A binding site built from helices and short loops poses a mixed chemical problem. Oily and aromatic side chains lie beside acids, bases and amides, so a partner has to cover the first group without leaving the second stranded away from water. The target here is a DUF3791 domain-containing protein from Marinilabiliales, possibly a single domain of it, and the binder is a nanobody. Nothing was measured: every structure and outcome below comes from computational prediction.

Target sequence: MNILSTINKQLNRQEVLEELVKVFSPYALNLLKSGGDFSYMNMYADNFRDQLLNQTNFSEYDIYTILNEACDISWRNQVNN

Starting nanobody: EVQLVESGGGLVQAGGSLRLSCAASGRTFDIFTMGWFRQAPGKERTFVARINVRSGFTYYADSVKGRFTISRDNAKNTVYLQMNSLKPEDTAIYYCAALVLTRDFRFKLYWGQGTQVTVSS

Positions are numbered sequentially along each chain, with no antibody numbering scheme. Each trial makes replacements in the parent sequence, the best design so far, and is compared with it. At the outset, the model cannot place the nanobody on the target with confidence.

Trial 1 combines F to L at position 29, in the CDR1 loop, with F to G at position 107, in CDR3. Predicted affinity decreases. Two aromatic rings are gone, but without a reliable complex before or after, the loss cannot be traced to a contact.

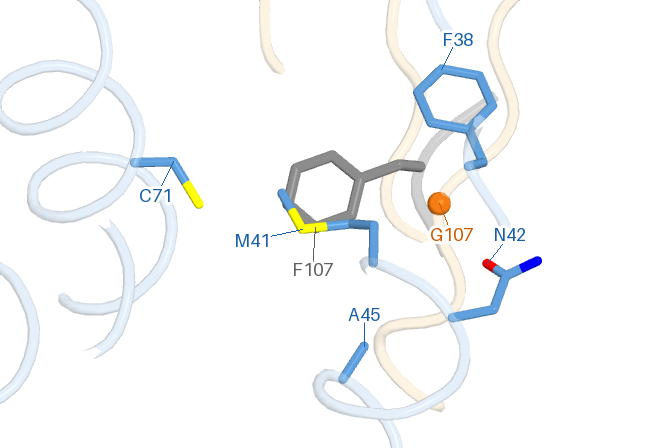
F to G at position 107 near target F38, M41 and N42, with the old side chain gray, the new one orange and target residues blue. In every panel, a dashed line is a polar contact in that particular model; the text goes by what most predictions agree on, which may be fewer bonds.

Trial 2, L to D at position 99 in CDR3, is predicted to be harmful. Burying a carboxylate in place of a leucine is generally costly, though the docking is too uncertain to show whether that happens here.

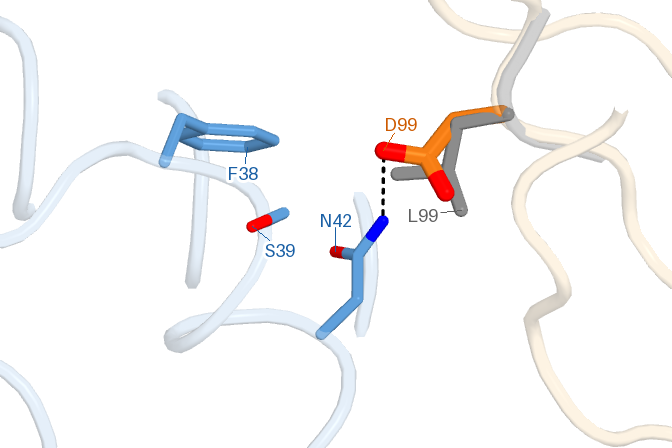
L to D at position 99 near target F38, S39 and N42, with the old binder overlaid on the new pose.

In trial 3, F to P at position 57 in CDR2 leaves predicted binding essentially unchanged. Proline removes the aromatic ring and restricts the backbone, yet the placement stays unresolved and the parent sequence is kept.

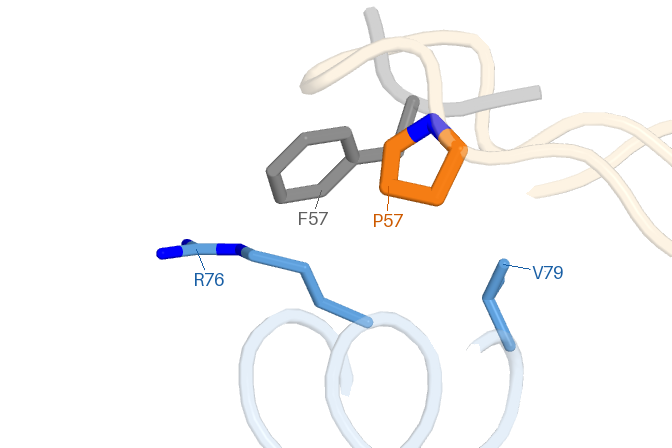
F to P at position 57, shown with target R76 and V79.

Trial 4 pairs D to F at position 30 in CDR1 with S to T at position 55 in CDR2, and it underperforms in silico. Both replacements add nonpolar bulk, but there are no trustworthy contacts to say which matters.

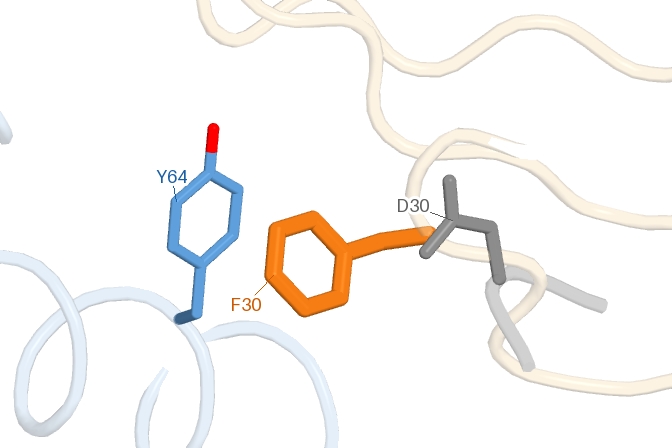
D to F at position 30, shown with target Y64.

With S to I at position 55 in trial 5, predicted affinity stays about level. Trading a hydroxyl for a branched hydrocarbon does not settle the binding mode, and the replacement is not kept.

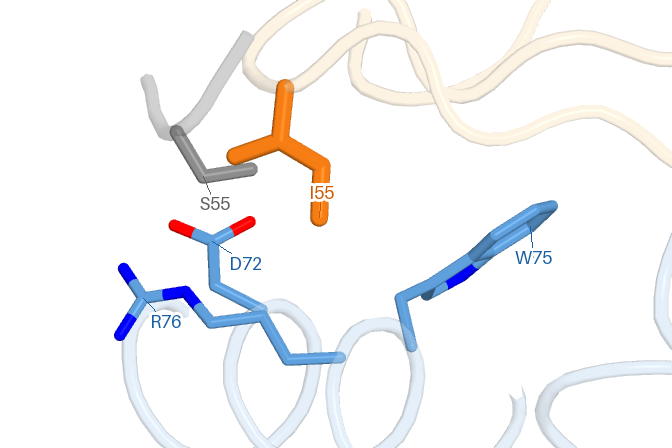
S to I at position 55 beside target D72, W75 and R76.

Trial 6 makes T to V at position 102 and F to L at position 105, both in CDR3. Predicted binding is reduced. The loop gives up a hydroxyl and a ring, and the still uncertain complex offers no explanation.

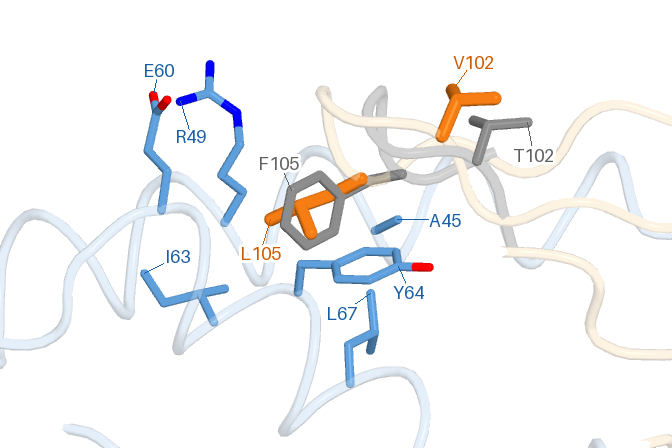
T to V at position 102 and F to L at position 105, with target R49, E60, I63, Y64 and L67.

In trial 7, F to I at position 57 together with L to G at position 109 in CDR3 is predicted to be harmless, though no gain. With the docking still ambiguous, this says little about either position. The starting design remains the parent sequence.

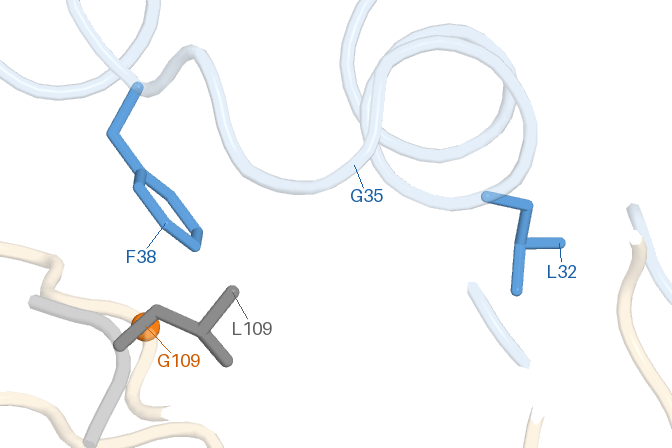
L to G at position 109 near target L32, G35 and F38.

Trial 8 tries R to P at position 50, at the start of CDR2, and predicted affinity increases. The nanobody now settles into a credible pose, with the proline against the target's W75. Proline's compact, nonpolar ring is a good partner for a flat indole, and removing a long, charged arginine plausibly lets the surfaces meet. This design becomes the parent sequence.

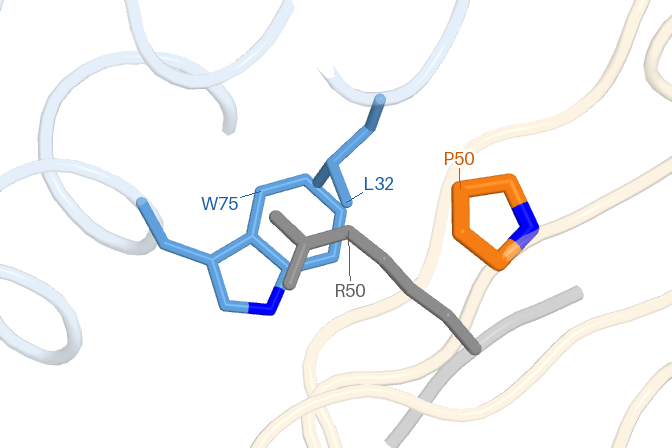
R to P at position 50, with target L32 and W75.

Trial 9 brings T to A at position 33 in CDR1 and S to G at position 55. The pair outperforms the parent sequence in silico. The binder's T33 lies against target L32, whereas A33 meets W75. The binder's S55 touches target R76, while G55 has no lasting contact. Nearby, binder R54 loses a hydrogen bond to target N68 and comes to rest against D72. Smaller side chains may ease the fit around W75, but neither replacement can be credited alone. Both carry forward.

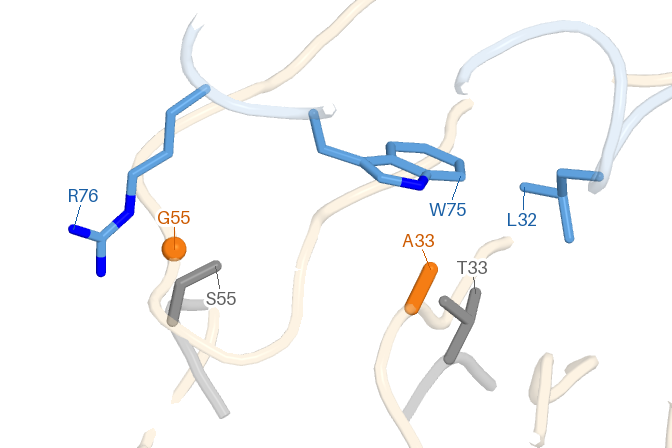
T to A at position 33 and S to G at position 55, with target L32, W75 and R76.

Trial 10, F to H at position 32 in CDR1 with L to A at position 109, is predicted to be harmful. The binder's F32 covers target C71, D72 and W75, while H32 forms hydrogen bonds to N68 and D72. Shortening binder L109 keeps its contact with target F38 but gives up G35, which framework residues F37 and W111 now reach. Binder F37 and L99 both lose target L32, and binder D30 loses its hydrogen bond to Y64. Thinner nonpolar packing may outweigh the new polar contacts, although this trial cannot separate the replacements.

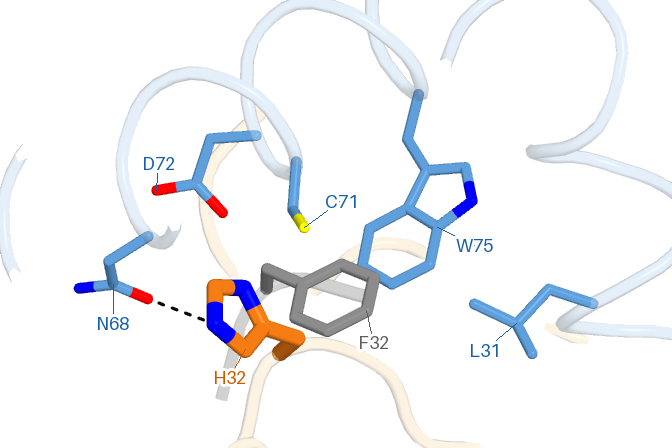
F to H at position 32 among target N68, C71, D72 and W75.

For trial 11, A to I at position 33 accompanies F to G at position 105, and predicted binding is reduced. Isoleucine touches target W75, as alanine does. The bigger change is in CDR3, where the F105 ring nestles among target R49, E60, I63, Y64 and L67. Glycine only grazes N42, A45 and L67, and binder L101 loses its backbone hydrogen bond to Y64. The missing ring is the likelier cause, but isoleucine may contribute.

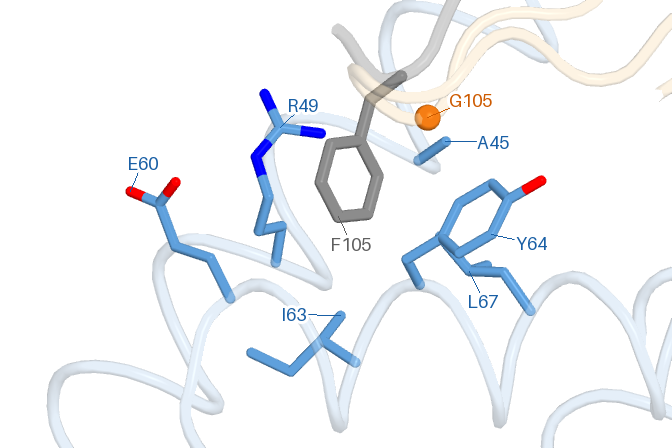
F to G at position 105, with target R49, E60, I63, Y64 and L67.

Trial 12 makes F to Y at position 29 and L to A at position 99. Predicted affinity decreases sharply. The tyrosine makes firmer contact with target Y64 than the phenylalanine does. However, binder L99 sits against a hydrophobic cluster of target L31, L32 and F38, and alanine merely brushes L32. Binder R54 also trades its salt bridge with D72 for hydrogen bonds. An unfilled space at position 99 is a reasonable inference, though the paired edit leaves it unproven.

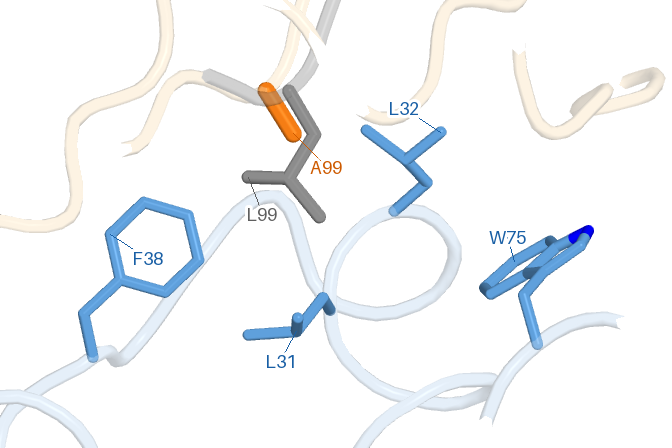
L to A at position 99, with target L31, L32, F38 and W75.

In trial 13, F to H at position 32 returns, now with R to E at position 54 in CDR2. Predicted binding is improved. The histidine again forms hydrogen bonds to target N68 and D72, and it also contacts C71. The binder's R54 pairs with target D72 but lies against R76, another positive charge; E54 makes its salt bridge with R76 instead. Binder G56 gains a backbone hydrogen bond to target N80, which F57 now touches too, while a few contacts elsewhere lapse. The replacements may be complementary, with histidine serving D72 and glutamate serving R76. Both enter the parent sequence.

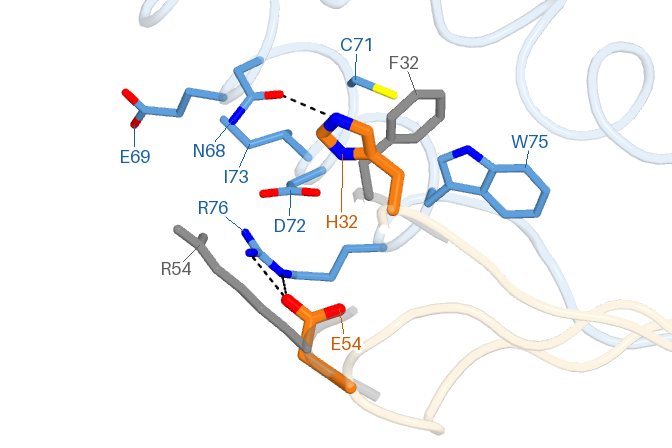
F to H at position 32 and R to E at position 54, with target N68, C71, D72, W75 and R76.

Trial 14, N to T at position 52 in CDR2, is predicted to be very harmful. Both side chains touch target W75, so the visible damage lies further along the chain: the backbones of binder G56 and T58 lose their hydrogen bonds to target N80, and that of Y60 loses N81. Asparagine often stabilizes turns, and it may hold CDR2 in a shape that threonine, branched close to the backbone, does not support.

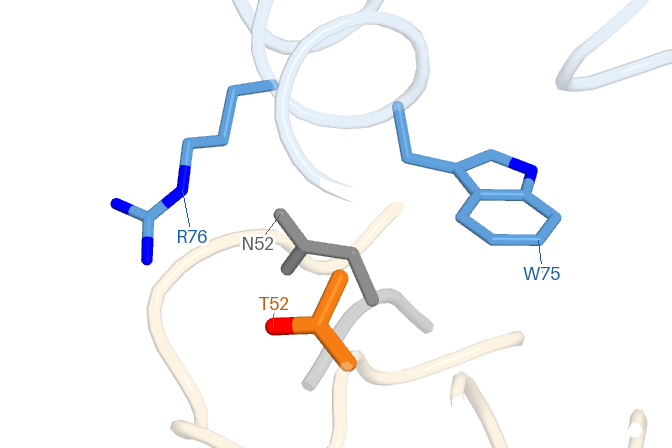
N to T at position 52, with target W75 and R76.

Trial 15 applies E to R at position 54 alone, and it underperforms in silico. The salt bridge switches from target R76 back to D72, and binder F107 shifts from target L31 toward C71. This isolates a predicted preference for glutamate when H32 is present, perhaps because D72 already has a partner and arginine brings a like charge toward R76.

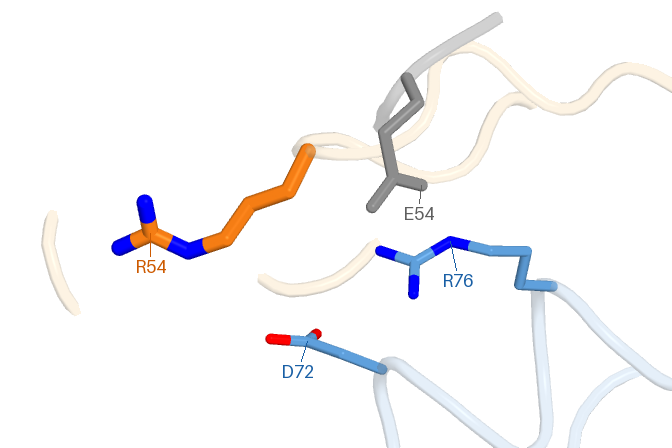
E to R at position 54, with target D72 and R76.

With F to L at position 107 in trial 16, predicted affinity decreases steeply. The phenylalanine reaches target F24, L31, F38 and M41, and of these the leucine keeps only F38. The backbone hydrogen bond to target N42 survives, but binder P50 loses W75. Being hydrophobic is apparently not enough here, and the pocket seems to need the breadth of a ring.

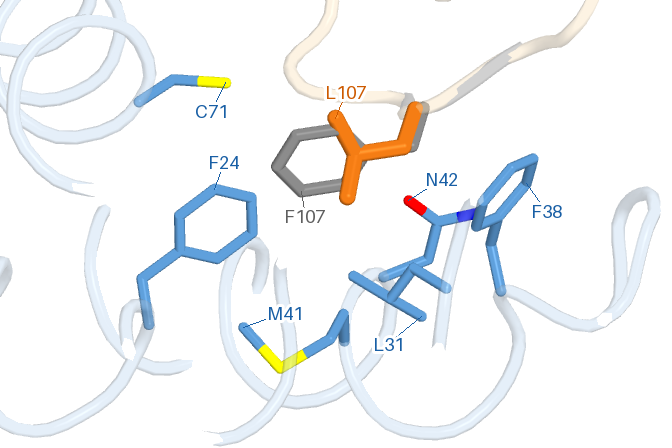
F to L at position 107, with target F24, L31, F38 and M41.

The best design overall is that of trial 13, carrying H32, A33, P50, E54 and G55. Its predicted binding is greatly improved over the start, although the modelled interface is only moderately confident.

Final nanobody: EVQLVESGGGLVQAGGSLRLSCAASGRTFDIHAMGWFRQAPGKERTFVAPINVEGGFTYYADSVKGRFTISRDNAKNTVYLQMNSLKPEDTAIYYCAALVLTRDFRFKLYWGQGTQVTVSS

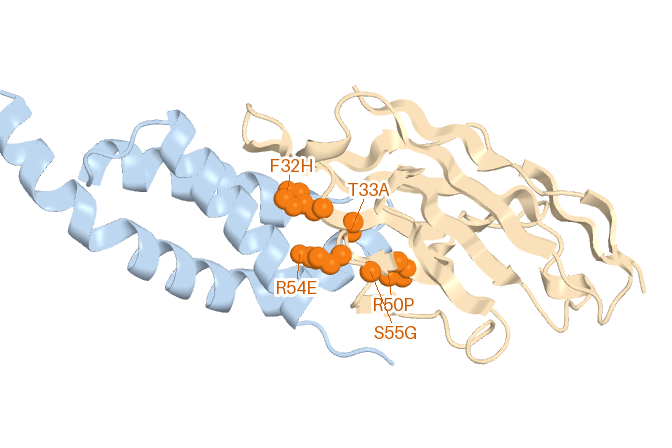
The final complex, with the target pale blue, the binder pale orange and side chains that differ from the start as orange spheres.

The predictions favor a binder that fills this target's hydrophobic patches from CDR3. The clearest case is phenylalanine at position 107, among target F24, L31, F38 and M41. Leucine at 99, against target L31 and F38, and phenylalanine at 105, against I63, Y64 and L67, also look important, on the weaker evidence of paired replacements. Around target W75, compact residues are favored: proline at binder position 50 and, less certainly, alanine at 33.

At the polar edge, the predictions favor glutamate at binder position 54 facing target R76, alongside histidine at 32 to hydrogen bond with N68 and D72. Asparagine at 52 appears to keep the CDR2 backbone aligned with target N80 and N81. They argue against arginine at 50 or 54, threonine at 52, and shrinking the large CDR3 side chains that fill the target's nonpolar surface.